# Mutations in a nanobody against a ubiquitin-conjugating enzyme from Piroplasmida

The target was a putative ubiquitin-conjugating enzyme (MMS homologue) from Piroplasmida.

Target sequence: MDEVKVPRSFKLIDELERGQKGCVSDGVSFGLERPDDITLTNWSCTILGYPGTNYENRIYCLSVVCDDDYPDKPPKLKFLTKISLTGVDSKGNVIAEYFSTLKYWKRQLTIESVLVDIRRQMSSHINRRLPQPEEGTTYD

Starting nanobody, numbered sequentially along the chain: EVQLVESGGGLVQAGGSLRLSCVASGIDVSSSWMAWYRQPPGNERDWVATIGSSSTRYADSVKGRFTVSRDNAKNTLYLQMNSLEPEDTATYYCWDFRRQIWGQGTLVTVSS

Folding the sequences together gives this model.
Amino acid sequence: MDEVKVPRSFKLIDELERGQKGCVSDGVSFGLERPDDITLTNWSCTILGYPGTNYENRIYCLSVVCDDDYPDKPPKLKFLTKISLTGVDSKGNVIAEYFSTLKYWKRQLTIESVLVDIRRQMSSHINRRLPQPEEGTTYD
Amino acid sequence: EVQLVESGGGLVQAGGSLRLSCVASGIDVSSSWMAWYRQPPGNERDWVATIGSSSTRYADSVKGRFTVSRDNAKNTLYLQMNSLEPEDTATYYCWDFRRQIWGQGTLVTVSS
């Protein structure tokens, strides 16, 4: 049976429409950084900090890039809002090896999937009580 | 269809007060996660305050001076700014989490 592969543009248009209608997953949202980006490359995403953790009720903004190889390759993510989280380096870059959706990326996964995975990691034993930077500050 | 419109900005002396409004259409502010951001001249947009379903949070620089609230009957988000300082000079934007929609901004200038 032949595998049906959704073209990049169709997949990203579907993701854009889901984001525009409102996030269905807890605590994440996503959309284009610029509405006129016809290539659907640069995304502005947010994560609401996980309840019961030191991230609780903080808003985290991320820059997410889906280059020409998306969805065969995962998106690249960078936190704009400062965060102390395992797998995020001192410049805010999300390090793929620390997140299962990125490390074991498959083309059926989405921007939403990655954001949900990152948010869930906030609740892990190693992360949930990490001291956090001053709320709302950003990387340079 | 979904739109946020800020108003209430202007020129005010240091130590003064100002109330900003953000009127929403196409979304219901009563249960929305919304925020105020500000962009000082020549700088990046900074977070100011967040209002969620049961919580409010403030940047350290405005804590105790600014209050975020909403009026569900008018579908409006407010930012009450007291004890204004020249460093509060910025264009203030309201923002909606769910749709990631920004308003056009309203300029606040605080003179010494």

All structures and outcomes here are a model's predictions, computed rather than measured.

## W33V + W95N

The first mutant changed W33 in CDR1 to valine and W95 in CDR3 to asparagine. It ranked far worse than the starting design, which remained the current lead. In the lead, W33 packed against target residues L48 and N57, and W95 against T46 and I59. Neither replacement was placed with confidence. Both mutations removed a large aromatic surface, which probably left the target's L48 and I59 poorly covered, but the pair cannot show which loss mattered more.

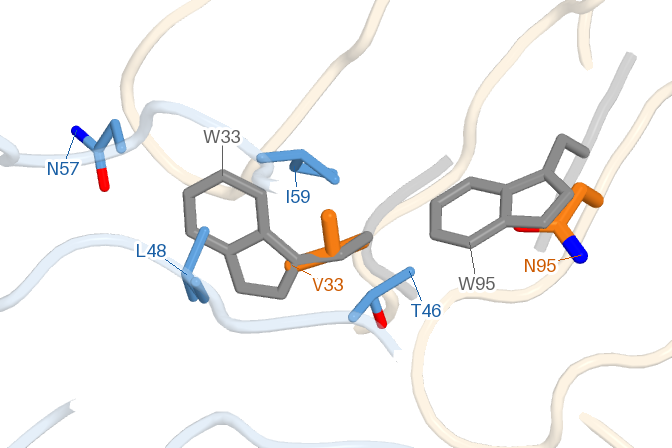
Close-up of W33V and W95N with target residues T46, L48, N57 and I59; the old side chains are gray, the new ones orange and the target's residues blue. In every panel, a dashed line is a polar contact in that particular model; a bond that most other predictions lack is treated as absent in the text.

## Q100F

This mutation put phenylalanine at Q100 in CDR3. Computed binding went down by a large margin, and the current lead stood. Q100 had lain against S29 and F30 on a strand of the target; the model gave F100 no reliable position there. A bulky, non-polar ring may simply be a poor substitute for a slimmer, polar side chain at this spot.

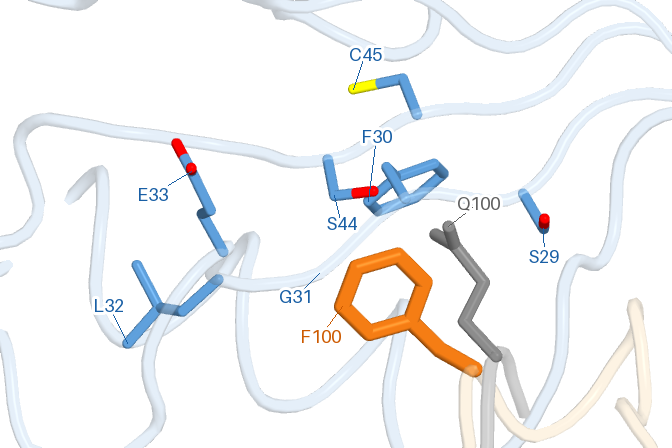
Close-up of Q100F, laid onto the earlier design's pose, with target residues S29, F30, G31, L32, E33, S44 and C45.

## R98S

Here R98 in CDR3 became serine. The mutant scored far below the current lead and was dropped. The arginine had packed on G22, in a loop of the target, whereas the contacts of S98 could not be modelled with confidence. Serine is much shorter and carries no charge, so it probably could not reach across as arginine did.

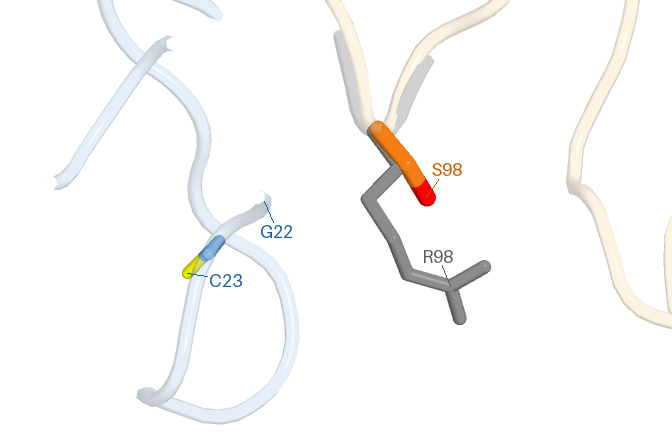
Close-up of R98S, laid onto the earlier design's pose, with target residues G22 and C23.

## S55G + R57S

Two CDR2 mutations came together: S55 to glycine and R57 to serine. The mutant ranked worse, and the lead was unchanged. S55 had made only marginal contact with the target's N57, and G55 made none that lasted. R57 had packed on N57 and E135 and formed a salt bridge with E135, despite lying close to the like-charged R58. S57 kept a hydrogen bond to E135, and the binder's S54 gained one to N57. Loss of the salt bridge is a likely contributor, though the two mutations were not separated.

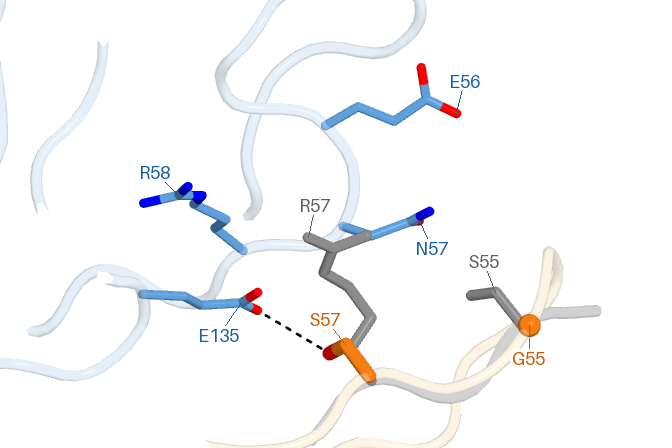
Close-up of R57S and S55G with target residues E56, N57, R58 and E135.

## F97Q

F97, in CDR3, was replaced by glutamine. Computed binding fell heavily, so the lead was kept. The phenylalanine had packed on G27, V28, S29, T46 and L48, while its backbone hydrogen-bonded to S29. No trustworthy placement emerged for Q97. A polar amide is probably ill suited to a site where an aromatic ring had rested on residues such as V28 and L48.

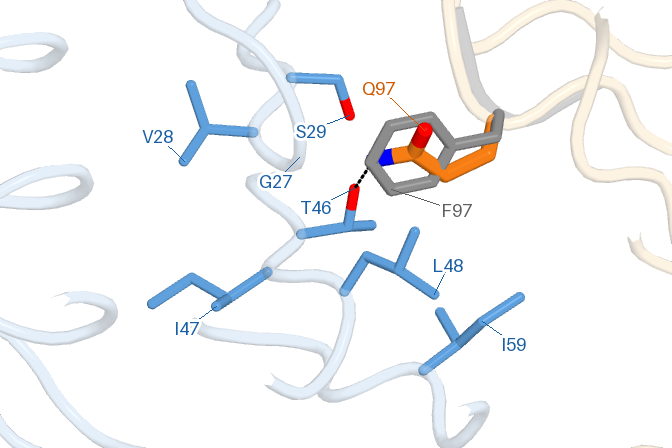
Close-up of F97Q with target residues G27, V28, S29, T46, I47, L48 and I59.

## F97R

The same residue of the same lead was next changed to arginine. Again the mutant scored far below it and was not carried forward. The contacts at stake were those just described, and R97 was not confidently positioned against any of them. Arginine is long enough to offer some bulk, but placing its charge against a largely non-polar surface was probably costly.

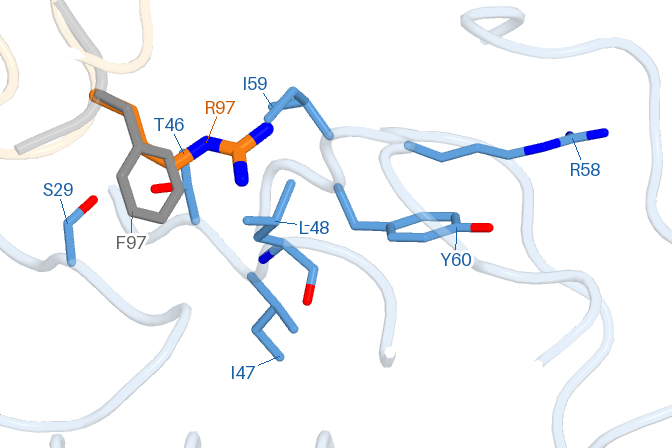
Close-up of F97R, laid onto the earlier design's pose, with target residues S29, T46, I47, L48, R58, I59 and Y60.

## T50H

This mutation exchanged T50 in CDR2 for histidine. The mutant ranked better and became the current lead. T50 had only grazed the target's I59. H50 packed on I59, and its side chain hydrogen-bonded to the backbone of N57. Nearby, W33 now also packed on I59 and S55 on N57; R99 gained packing on Q20. The larger side chain, able to pack and hydrogen-bond at once, plausibly accounts for the gain.

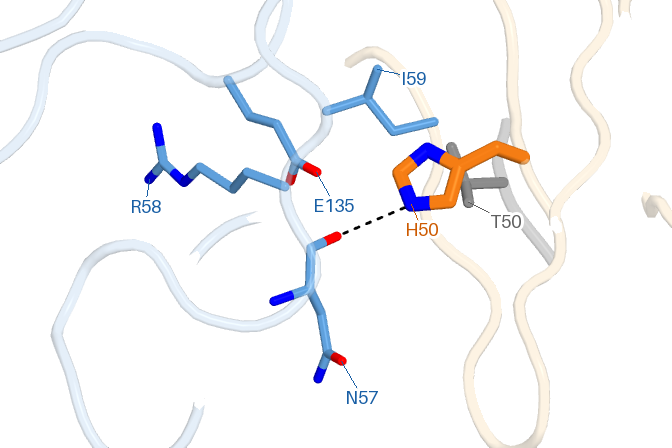
Close-up of T50H with target residues N57, R58, I59 and E135.

## R99K

On the new lead, R99 in CDR3 became lysine. Computed binding went down, and the mutation was discarded. R99 had packed on Q20 and K21, in a helix of the target, and its side chain had hydrogen-bonded to the backbone of both. K99 kept only the hydrogen bond to the backbone of K21. The positive charge was conserved, so the drop may reflect the contacts lost with arginine's broader head group.

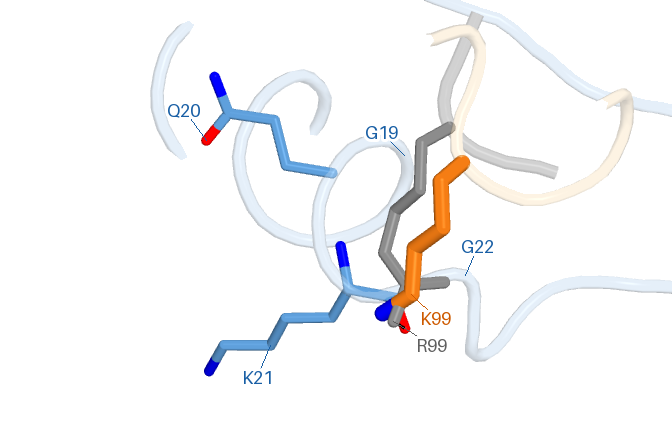
Close-up of R99K with target residues G19, Q20, K21 and G22.

## W33F + F97L

This mutant carried phenylalanine at W33 and leucine at F97. It ranked far worse, leaving the T50H design in the lead. W33 had packed on L48, N57 and I59; F97 had packed on G27 through S29, T46 and L48, with its backbone hydrogen bond to S29. The model settled on no clear contacts for either new residue. Both replacements were non-polar but smaller, which suggests that greasy character alone was not enough, though the two effects cannot be told apart.

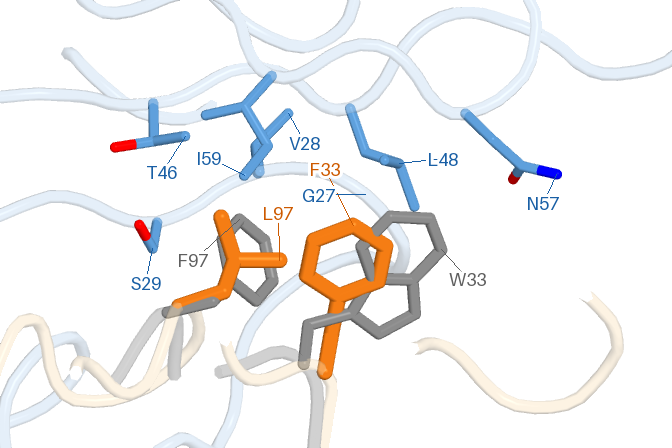
Close-up of F97L and W33F with target residues G27, V28, S29, T46, L48, N57 and I59.

## R57D + Q100N

R57 became aspartate and Q100 became asparagine. The mutant scored far below the current lead, which was retained. R57 had bridged to E135, while Q100 had packed on S29 and F30 and hydrogen-bonded to S29 and T46. Neither new side chain was confidently placed. Aspartate would set a negative charge near E135, a probable source of repulsion, but the shorter N100 may have contributed too.

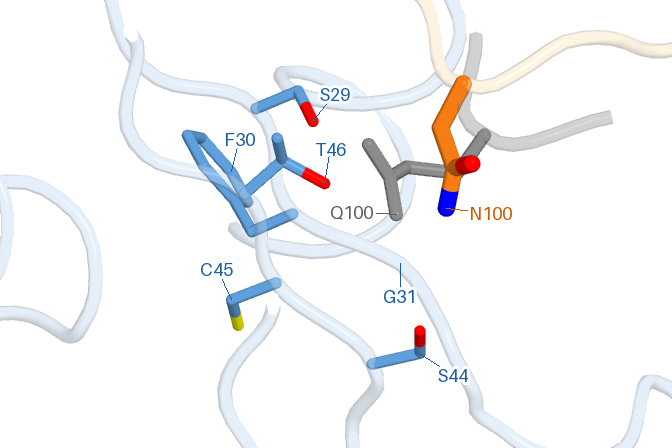
Close-up of Q100N with target residues S29, F30, G31, S44, C45 and T46.

## R57T + R98K

Threonine replaced R57 and lysine replaced R98. Computed binding dropped sharply, and neither mutation was kept. R57 had held its salt bridge with E135. R98 had packed on G22 and hydrogen-bonded to that residue's backbone, while its own backbone bonded to S29. Positions for both replacements were uncertain. T57 cannot form a salt bridge, which may explain part of the fall; the share due to K98 is unknown.

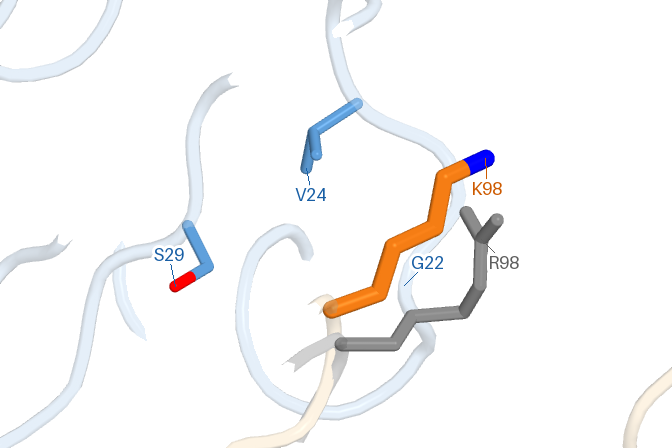
Close-up of R98K with target residues G22, V24 and S29.

## R98K + R99L

Lysine was tried at R98 again, now with leucine at R99. This mutant ranked better and became the current lead. K98 still packed on G22 but lost both hydrogen bonds of R98, to the backbone of G22 and from its own backbone to S29. L99 packed on Q20 alone, without the hydrogen bonds to the backbone of Q20 and K21. Fewer contacts accompanied a better rank, so the contacts do not explain the gain, nor can it be assigned to one mutation.

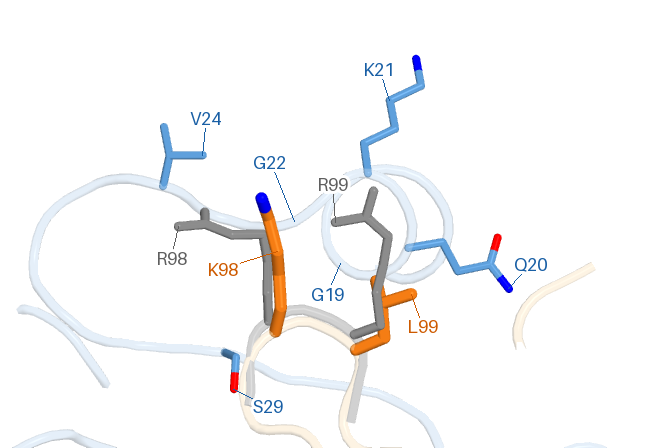
Close-up of R99L and R98K with target residues G19, Q20, K21, G22, V24 and S29.

## S55D

S55 was changed to aspartate. The mutant ranked far worse, and the lead stayed in place. The listed contacts were identical: both S55 and D55 packed on N57 and hydrogen-bonded to it. They therefore do not account for the fall. One possibility is that a negative charge was unwelcome on this side of the interface, where the target presents E134 and E135.

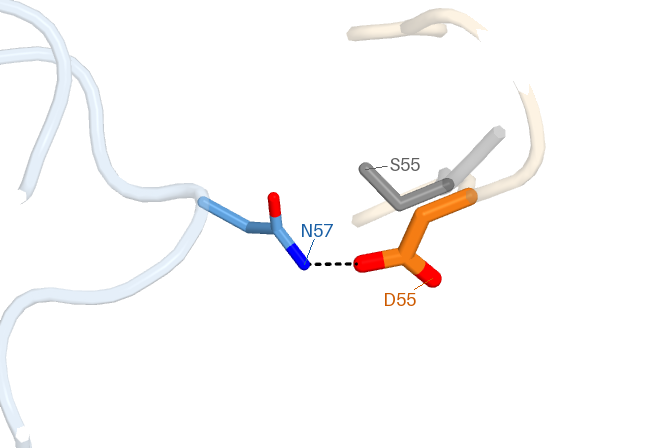
Close-up of S55D with target residue N57.

## S30K

Lysine replaced S30 in CDR1. The mutant scored level with the current lead and was not carried forward. Neither S30 nor K30 held a steady contact with the target, which fits the absence of any real change.

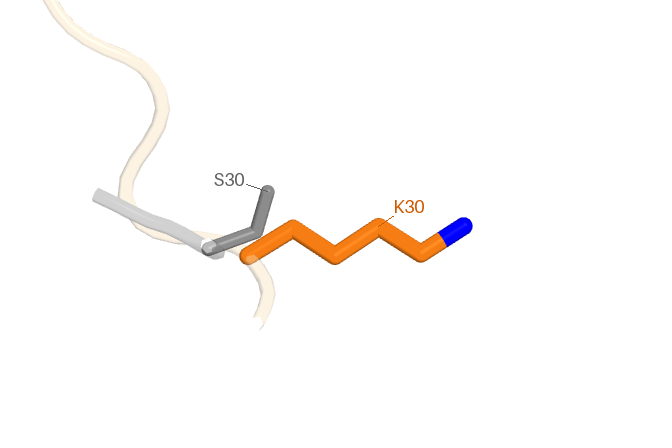
Close-up of S30K, with no target residue close enough to be drawn.

## W33F + H50T

W33 became phenylalanine, and H50 reverted to the original threonine. Computed binding went down, so the lead was unchanged. F33 kept its packing on L48 and I59 but lost N57. T50 only skimmed I59 and lacked the hydrogen bond to the backbone of N57. S55 also lost its packing on N57, and Q100 traded its hydrogen bond to S29 for one to the backbone of S44. Reduced contact around N57 probably contributed, without showing which mutation was responsible.

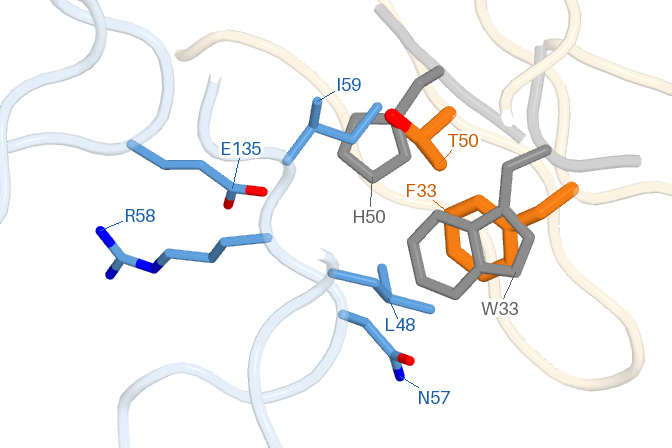
Close-up of W33F and H50T with target residues L48, N57, R58, I59 and E135.

## S55K

S55 was now changed to lysine. The mutant ranked better and took over as the current lead. K55 still packed on N57 but gave up the hydrogen bond, and K98 no longer packed on G22. The contacts alone would not predict an improvement. A positive charge on the side facing E134 and E135 may have helped, which would agree with the poor result for aspartate here.

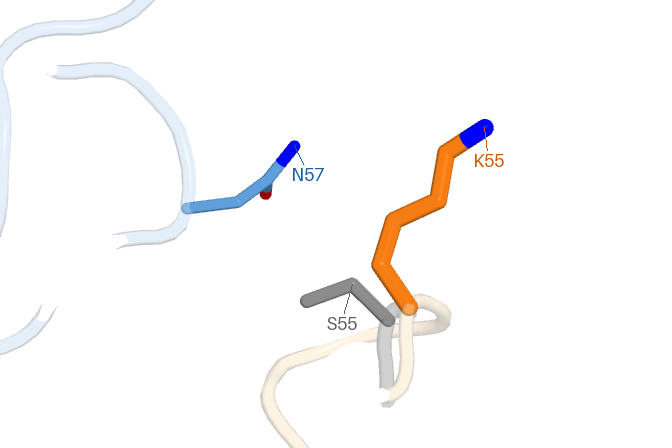
Close-up of S55K with target residue N57.

## F97V + Q100A

F97 became valine and Q100 became alanine. The mutant scored far below the current lead, which was kept. V97 retained the backbone hydrogen bond to S29 but packed only on L48. A100 touched F30 alone, losing the packing on S29 and the hydrogen bonds to T46 and the backbone of S44. Elsewhere, K55 lost N57 and D60 lost E134. Two smaller side chains probably left much of the surface uncovered, though their effects were not separated.

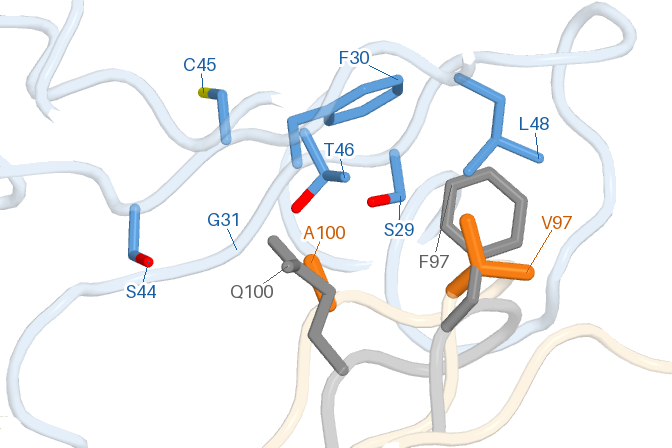
Close-up of F97V and Q100A with target residues S29, F30, G31, S44, C45, T46 and L48.

## The overall best design

The best design was the S55K mutant, which carried T50H, R98K, R99L and S55K together. It ranked far better than the starting nanobody.

Final sequence: EVQLVESGGGLVQAGGSLRLSCVASGIDVSSSWMAWYRQPPGNERDWVAHIGSSKTRYADSVKGRFTVSRDNAKNTLYLQMNSLEPEDTATYYCWDFKLQIWGQGTLVTVSS

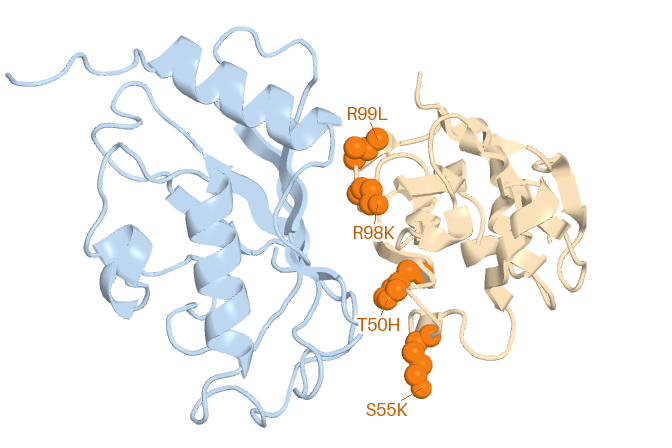
The whole final complex, with the target pale blue, the binder pale orange and the side chains that differ from the start shown as orange spheres.

## What this target wants from a binder

The predictions favor an aromatic core on the target's strands. F97 is the clearest case: glutamine and arginine each failed alone, and leucine and valine failed in pairs. Tryptophan is favored at 33 and 95, more tentatively, because neither was changed by itself.

Beside that core, position 100 favors glutamine, which can pack and hydrogen-bond around S29, S44 and T46. Phenylalanine failed there alone; asparagine and alanine failed only in company. Position 50 favors histidine, which reaches I59 and the backbone of N57.

Near E134 and E135, the predictions favor positive charge. Lysine improved position 55, whereas aspartate hurt it badly. Arginine at 57 bridges to E135, and every mutant that lost it ranked worse, always alongside a second mutation. W47 and D60 also touch this region but were never varied.

At 98, a long, positive side chain seems preferable to serine, although lysine's record depended on its partners. Leucine at 99 was favored only together with K98, for reasons the contacts leave open. Position 30 appears indifferent. Overall, the predictions advise against polar or charged residues at 97, negative charge at 55, and trimming the aromatic core.